Tuning a nanobody against the channel protein Tsx

The starting design is a nanobody of 114 residues that sits against several strands and neighbouring loops of the channel protein Tsx, touching it with all three CDR loops and a little of its framework. All structures and binding effects described here are computed, not measured in a laboratory.

Target sequence: MSRYAPTALAAATLAVATFSSTAQAEGPQWSFANASVNYLDWSSGTEARTANNAAKSDFYYLELEGGAGYSWGEFYGFFDIENPGHDHFDEDSNGQDNFRTAGKVTSHLYLGDTPFSVYLHVYDFRDYGYNSREQDQILGFGYRHTFDNGLWVKPFIGAARVQSDGYTGMNGAMLGWVAGYDFKAFDQSFSLTNWHEQTFERDDDYLEQNYVGDKAGSIGTNGAVALWWHPHPAITTGVQYRYSDNKLGTPNQYQNAMIYSLKFNFL

Starting nanobody: QVQLQESGGGLVQAGGSLRLSCAASGSLFRILTMGWYRQAPGKQREFVAISTIGFADYAGSVKGRFTISRDNAKNTVYLQMNSLEPEDTAVYYCNVYLGGDHYWGQGTQVTVSA

Residues are numbered sequentially along each chain, not by an antibody scheme. The binder's CDR1 lies against the target's His230, Pro231 and Pro233 and reaches its Asp182. CDR2 meets the target's Gln29, Phe32, Trp152 and Lys154, while CDR3 rests on its Asn149, Phe183 and Lys184. Each trial modifies the best design so far and is compared with it.

The first trial swaps the binder's Thr52 to Ser, Leu98 to Arg and Gly99 to Asn. Thr52 hydrogen-bonds to the target's Asp182, Leu98 lies against its Phe183 and Lys184, and Gly99 grazes the same strand. When it comes to these swaps, predicted binding gets much worse. The variant has no reliable placement on the target. An arginine beside the target's positive Lys184 may be unfavourable, but no single swap can be blamed.

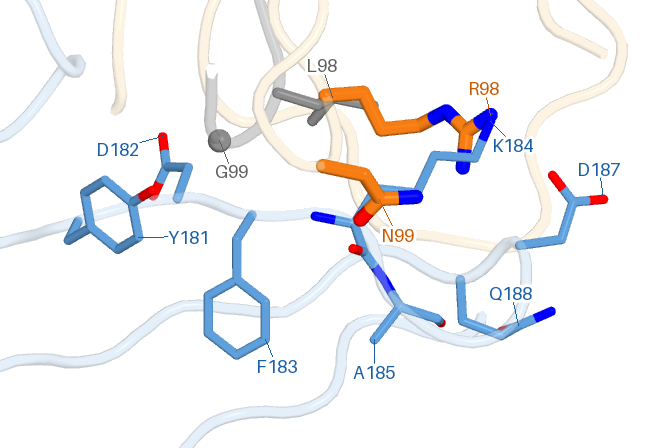
Gly99 to Asn and Leu98 to Arg, overlaid on the earlier pose near the target's Asp182, Phe183 and Lys184, with old side chains gray, new ones orange and target residues blue. Each close-up shows one of several predicted models, with close polar atoms joined by dashes; the text goes by what most predictions agree on, which may be fewer bonds.

The next trial swaps Arg30 to Gly, Leu32 to Asp and Gly99 to Asp. Arg30 hydrogen-bonds to the target's Ser189 and Asn265, Leu32 sits against its Asp182 and His230, and Gly99 makes only glancing contact. If these swaps were made, binding would be expected to stay about the same. The binder shifts: Gly30 forms a backbone hydrogen bond with the target's Leu267, and both aspartates merely brush its Pro233. New packing by the binder's Phe29 may offset the losses. The starting design stays.

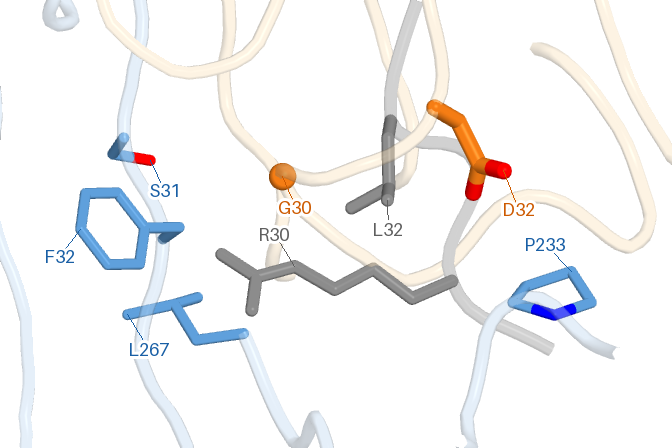
Arg30 to Gly and Leu32 to Asp, with the old binder overlaid on the new pose, near the target's Pro233 and Leu267.

The binder's Gly54, whose backbone hydrogen-bonds to the target's Lys154, is swapped to Asp. According to the structural model, this greatly decreases binding. No dependable pose emerges. A short side chain may hold its charge too close to the target's aromatic Trp30, Phe32 and Trp152, which cannot replace the water it loses.

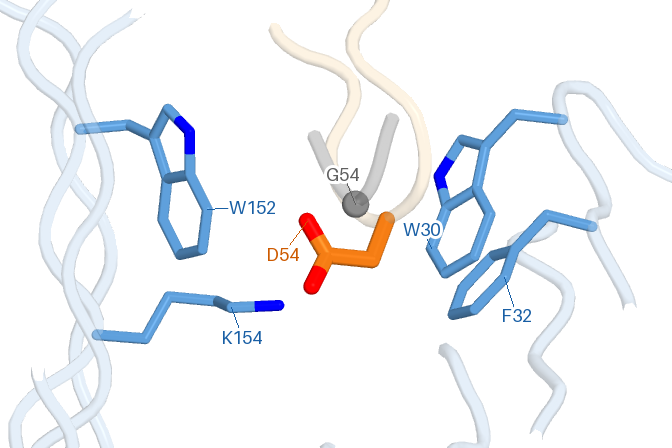
Gly54 to Asp beside the target's Trp30, Phe32, Trp152 and Lys154.

Another trial swaps Gly54 to Glu, at the same backbone contact with the target's Lys154. This variant is expected to bind on par with the best design so far, and it is not kept. Glu54 retains that bond and packs against the three aromatic residues, although the binder's Thr52 loses its bond to the target's Asp182. Glutamate's extra methylene may supply nonpolar contact and carry the charge farther out.

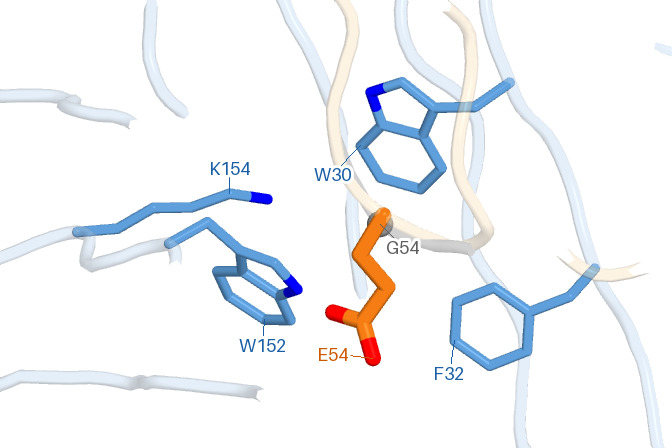
Gly54 to Glu among the target's Trp30, Phe32, Trp152 and Lys154.

Next come Gly54 to Asn and Leu98 to Lys, changing the residues that meet the target's Lys154 and its Phe183 and Lys184, respectively. The predicted interaction suffers badly. The binder's position becomes uncertain. Asparagine is short and polar like aspartate, and lysine is positive like arginine, so either could be responsible.

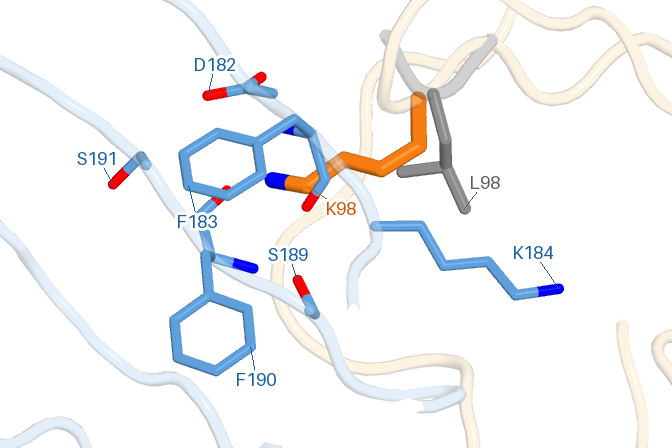
Leu98 to Lys, overlaid on the earlier pose near the target's Phe183 and Lys184.

The following trial swaps Leu32 to Val and Leu98 to Val. The first leucine touches the target's Asp182 and His230, the second its Phe183 and Lys184. With this pair, predicted binding gets worse. Neither valine keeps a consistent contact. Valine is shorter and branches next to the backbone, so it may fit one or both sites poorly.

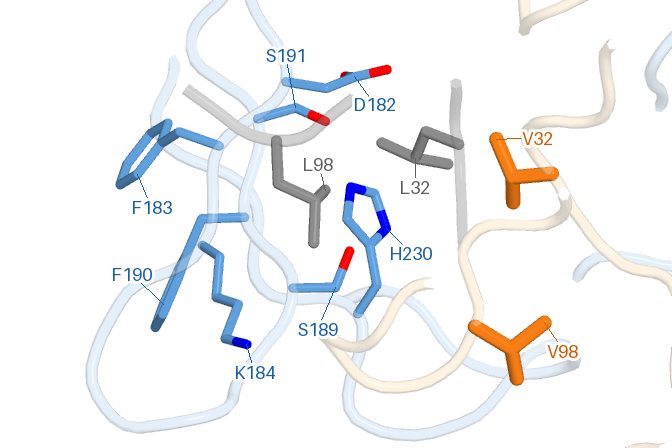
Leu32 to Val and Leu98 to Val near the target's Asp182, Phe183, Lys184 and His230.

Leu32 to Lys then changes only the binder residue lying against the target's Asp182 and His230. If this swap were made, predicted binding would be severely compromised. The model cannot place the variant with confidence. Although a nearby aspartate might seem to invite lysine, the site may offer too little room or water for a long, charged side chain.

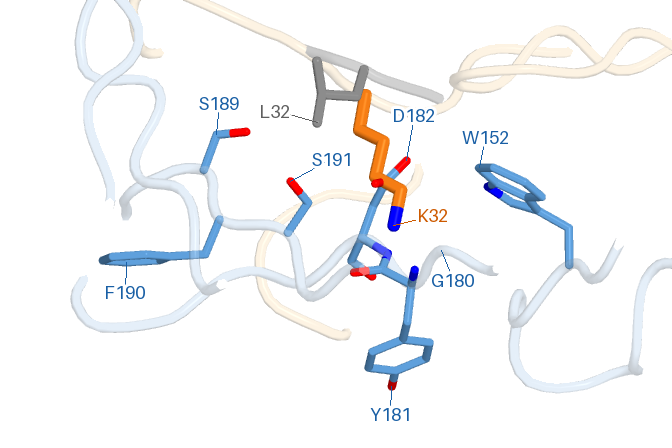
Leu32 to Lys, overlaid on the earlier pose near the target's Trp152, Asp182 and Ser189.

The next swaps are Arg30 to Lys and Phe55 to Leu. Arg30 touches the target's Ser189, Pro233 and Asn265, while Phe55 covers its Arg144 to Thr146, Trp152 and Lys154. According to the model, these swaps leave binding essentially unaffected. Lys30 packs against the target's Pro233 and Asn265 without the old hydrogen bonds, and Leu55 covers a smaller patch. A new backbone bond from the binder's Ile53 to the target's Trp152 may compensate. The starting design still stands.

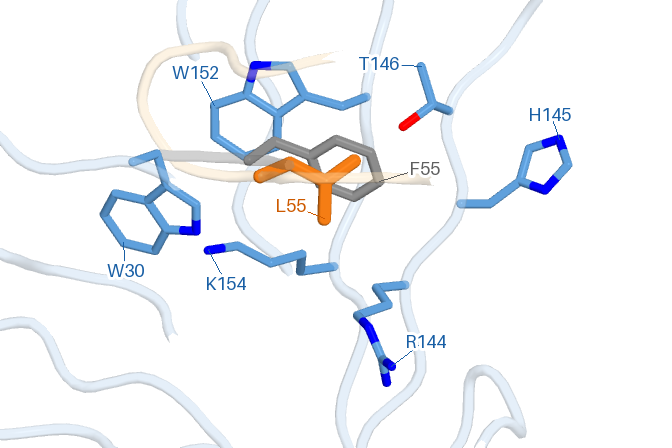
Phe55 to Leu beside the target's Arg144, Thr146, Trp152 and Lys154.

The binder's Leu28, which only skims the target's loop from Pro231 to Pro233, is swapped to Ser. This variant is predicted to bind more strongly, and it becomes the best design so far. Ser28 skims the same loop, and the framework's Ser69 gains contact with the target's Gly27. The contacts do not readily explain the gain, though serine may suit an exposed position better than a greasy leucine.

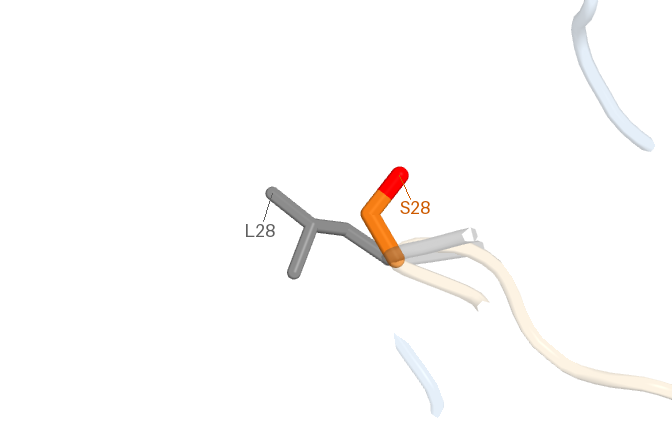
Leu28 to Ser, with no target residue near enough to be drawn.

On that background, Phe29 is swapped to Gly and Tyr97 to Phe. Phe29 now rests on the target's Ser189, and Tyr97 packs against its Asn149 and hydrogen-bonds to that residue's backbone. The predicted interaction benefits, and both swaps are kept. Gly29 lightly touches the target's loop from His230 to Pro233, while Phe97 packs on its Asn149 and Gly150 without the hydrogen bond. The binder's Arg30 and Lys63 gain bonds to the target backbone at Leu267 and Asp113. Removing a bulky ring may let CDR1 settle, but the two effects cannot be separated.

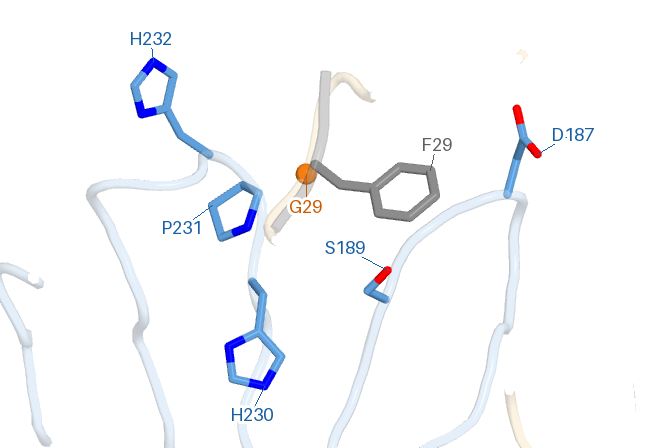
Phe29 to Gly near the target's Ser189, His230 and Pro231.

The binder's Leu32, still against the target's Asp182 and His230, is now swapped to Phe. Here, predicted binding gets much worse. The ring touches the same two residues, and the binder's Lys63 loses its new bond. That says little about the size of the drop, though a rigid ring may fit less comfortably than leucine.

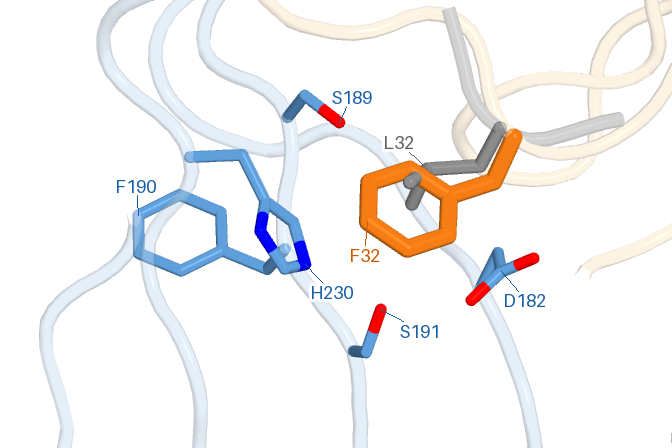
Leu32 to Phe beside the target's Asp182 and His230.

Ser51 to Leu replaces a binder residue that hydrogen-bonds to the backbone of the target's Gln29. If this swap were made, binding would be expected to weaken greatly. Leu51 packs on the target's Trp30 but has no hydroxyl to make that bond. The target's Gln29 loses its contacts with the binder's Ala56 and its bond to Tyr58, and meets framework residues instead. The larger side chain appears to displace this stretch of the target.

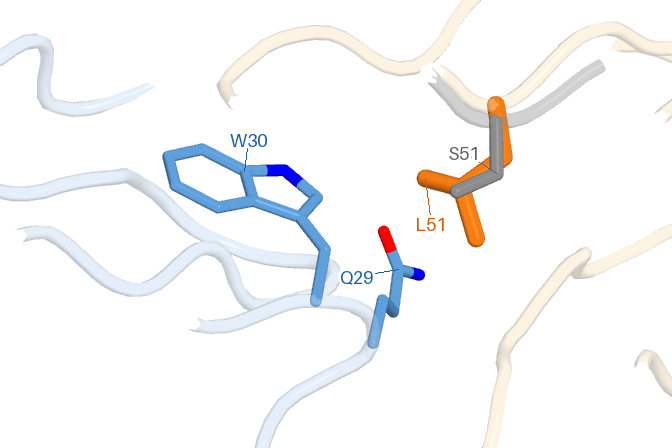
Ser51 to Leu beside the target's Gln29 and Trp30.

The next trial swaps Thr52 to Ser and Leu98 to Ala. Thr52 packs on the target's Trp152 and bonds to its Asp182, and Leu98 touches its Phe183. According to the model, the pair increases binding, so both are carried forward. Ser52 makes only faint contact, while Ala98 meets the target's Phe183 and Lys184, and the binder's Tyr103 also packs on that lysine. Smaller side chains may allow a closer approach. Ser52 also appeared in the first trial, so its company evidently matters.

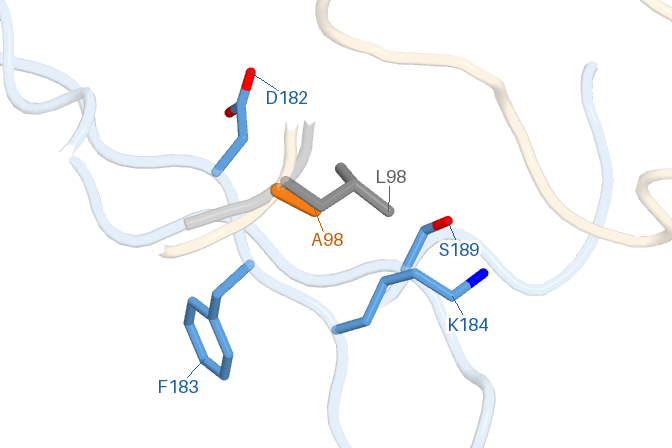
Leu98 to Ala near the target's Phe183 and Lys184.

Then come Leu32 to Met, Phe97 to Met and Ala98 to Tyr. The old residues touch, in order, the target's Asp182 and His230, its Asn149 and Gly150, and its Phe183 and Lys184. This variant is predicted to bind far more weakly. Met32 keeps leucine's partners, but neither Met97 nor Tyr98 holds a lasting contact. CDR3 may have been pushed out of place, and a new salt bridge from the binder's Asp101 to the target's Lys184 does not make up for the losses.

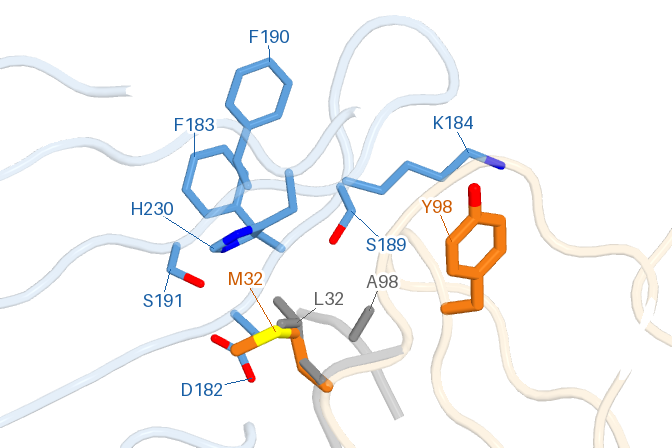
Leu32 to Met and Ala98 to Tyr near the target's Asp182, Phe183, Lys184 and His230.

Another trial swaps Ile53 to Leu, Gly54 to His and Gly99 to Ala. Ile53 packs on the target's Phe32, and the glycines make backbone bonds to its Lys154 and Asp182, respectively. The predicted interaction benefits, and all three are kept. Leu53 stays on the target's Phe32, while His54 retains the backbone bond and packs against its Phe32 and Trp152. Ala99 bonds through its backbone to the target's Ser189, and the binder's Phe97 now meets its Asp182 and Phe183. A ring plausibly suits the aromatic patch, though the credit belongs to the set.

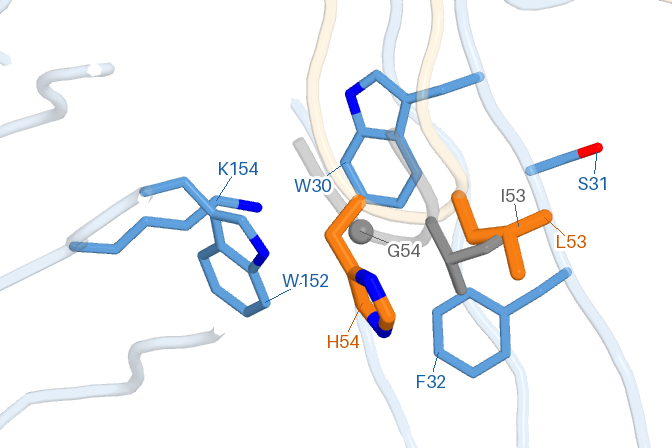
Gly54 to His and Ile53 to Leu near the target's Trp30, Phe32, Trp152 and Lys154.

Next, Phe55 is swapped to Trp and Gly100 to Thr. Phe55 lies on the target's Thr146 and Trp152, and the backbone of Gly100 bonds to its Ser189. With these swaps, predicted binding gets much worse. Trp55 reaches no new partner, Thr100 loses the bond, and the binder's Leu53 leaves the target's Phe32. Added bulk in either loop may disturb the fit.

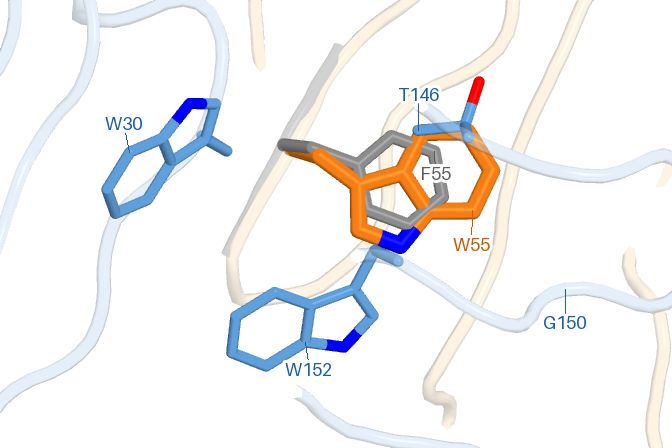
Phe55 to Trp beside the target's Thr146 and Trp152.

Leu32 to Phe is tried again on this newer background, where the leucine still touches the target's Asp182 and His230. If the swap were made, predicted binding would be badly compromised. The ring keeps both partners, but the binder's Leu53 and Phe97 lose packing contacts, suggesting that extra bulk here unsettles both other loops.

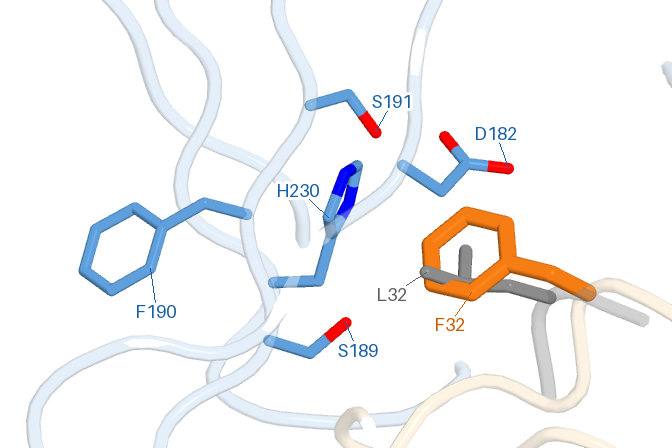
Leu32 to Phe near the target's Asp182, Ser189 and His230.

The best design overall carries Ser28, Gly29, Ser52, Leu53, His54, Phe97, Ala98 and Ala99. It is predicted to bind far better than the start, with a confidently modelled interface.

Final nanobody: QVQLQESGGGLVQAGGSLRLSCAASGSSGRILTMGWYRQAPGKQREFVAISSLHFADYAGSVKGRFTISRDNAKNTVYLQMNSLEPEDTAVYYCNVFAAGDHYWGQGTQVTVSA

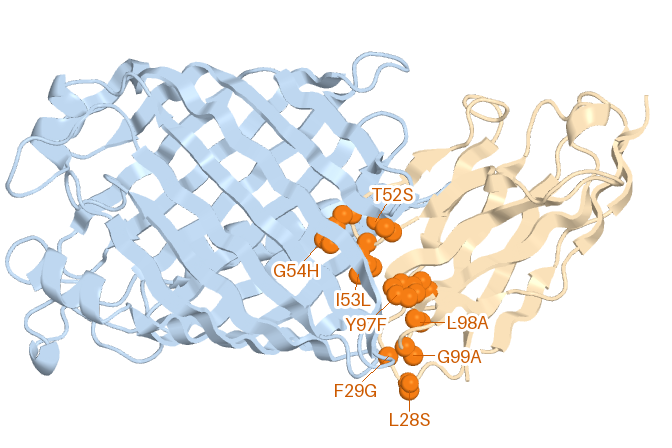
The whole final complex, with the target pale blue, the binder pale orange and side chains that differ from the start as orange spheres.

For this target, the predictions favor leucine at binder position 32, against the target's Asp182 and His230, and a small hydrogen-bonding serine at 51, against the backbone of its Gln29. Binder positions 53 to 55 cover the target's Phe32 and Trp152, best with leucine, histidine and phenylalanine among the combinations tried. The binder's Arg30 bonds to the target's Asn265 and Leu267, although other residues there are tolerated in combination. In CDR3, the predictions favor phenylalanine at 97, against the target's Asp182 to Lys184, followed by small residues at 98 to 100, with the backbones of 99 and 100 reaching its Ser189. Small residues also appear to suit binder positions 28 and 29.

The clearest swaps to avoid in the binder are lysine or phenylalanine at 32, leucine at 51 and aspartate at 54. Positive or bulky residues at 98, and added bulk at 55 or 100, are also suspect, though these were tried only alongside other swaps.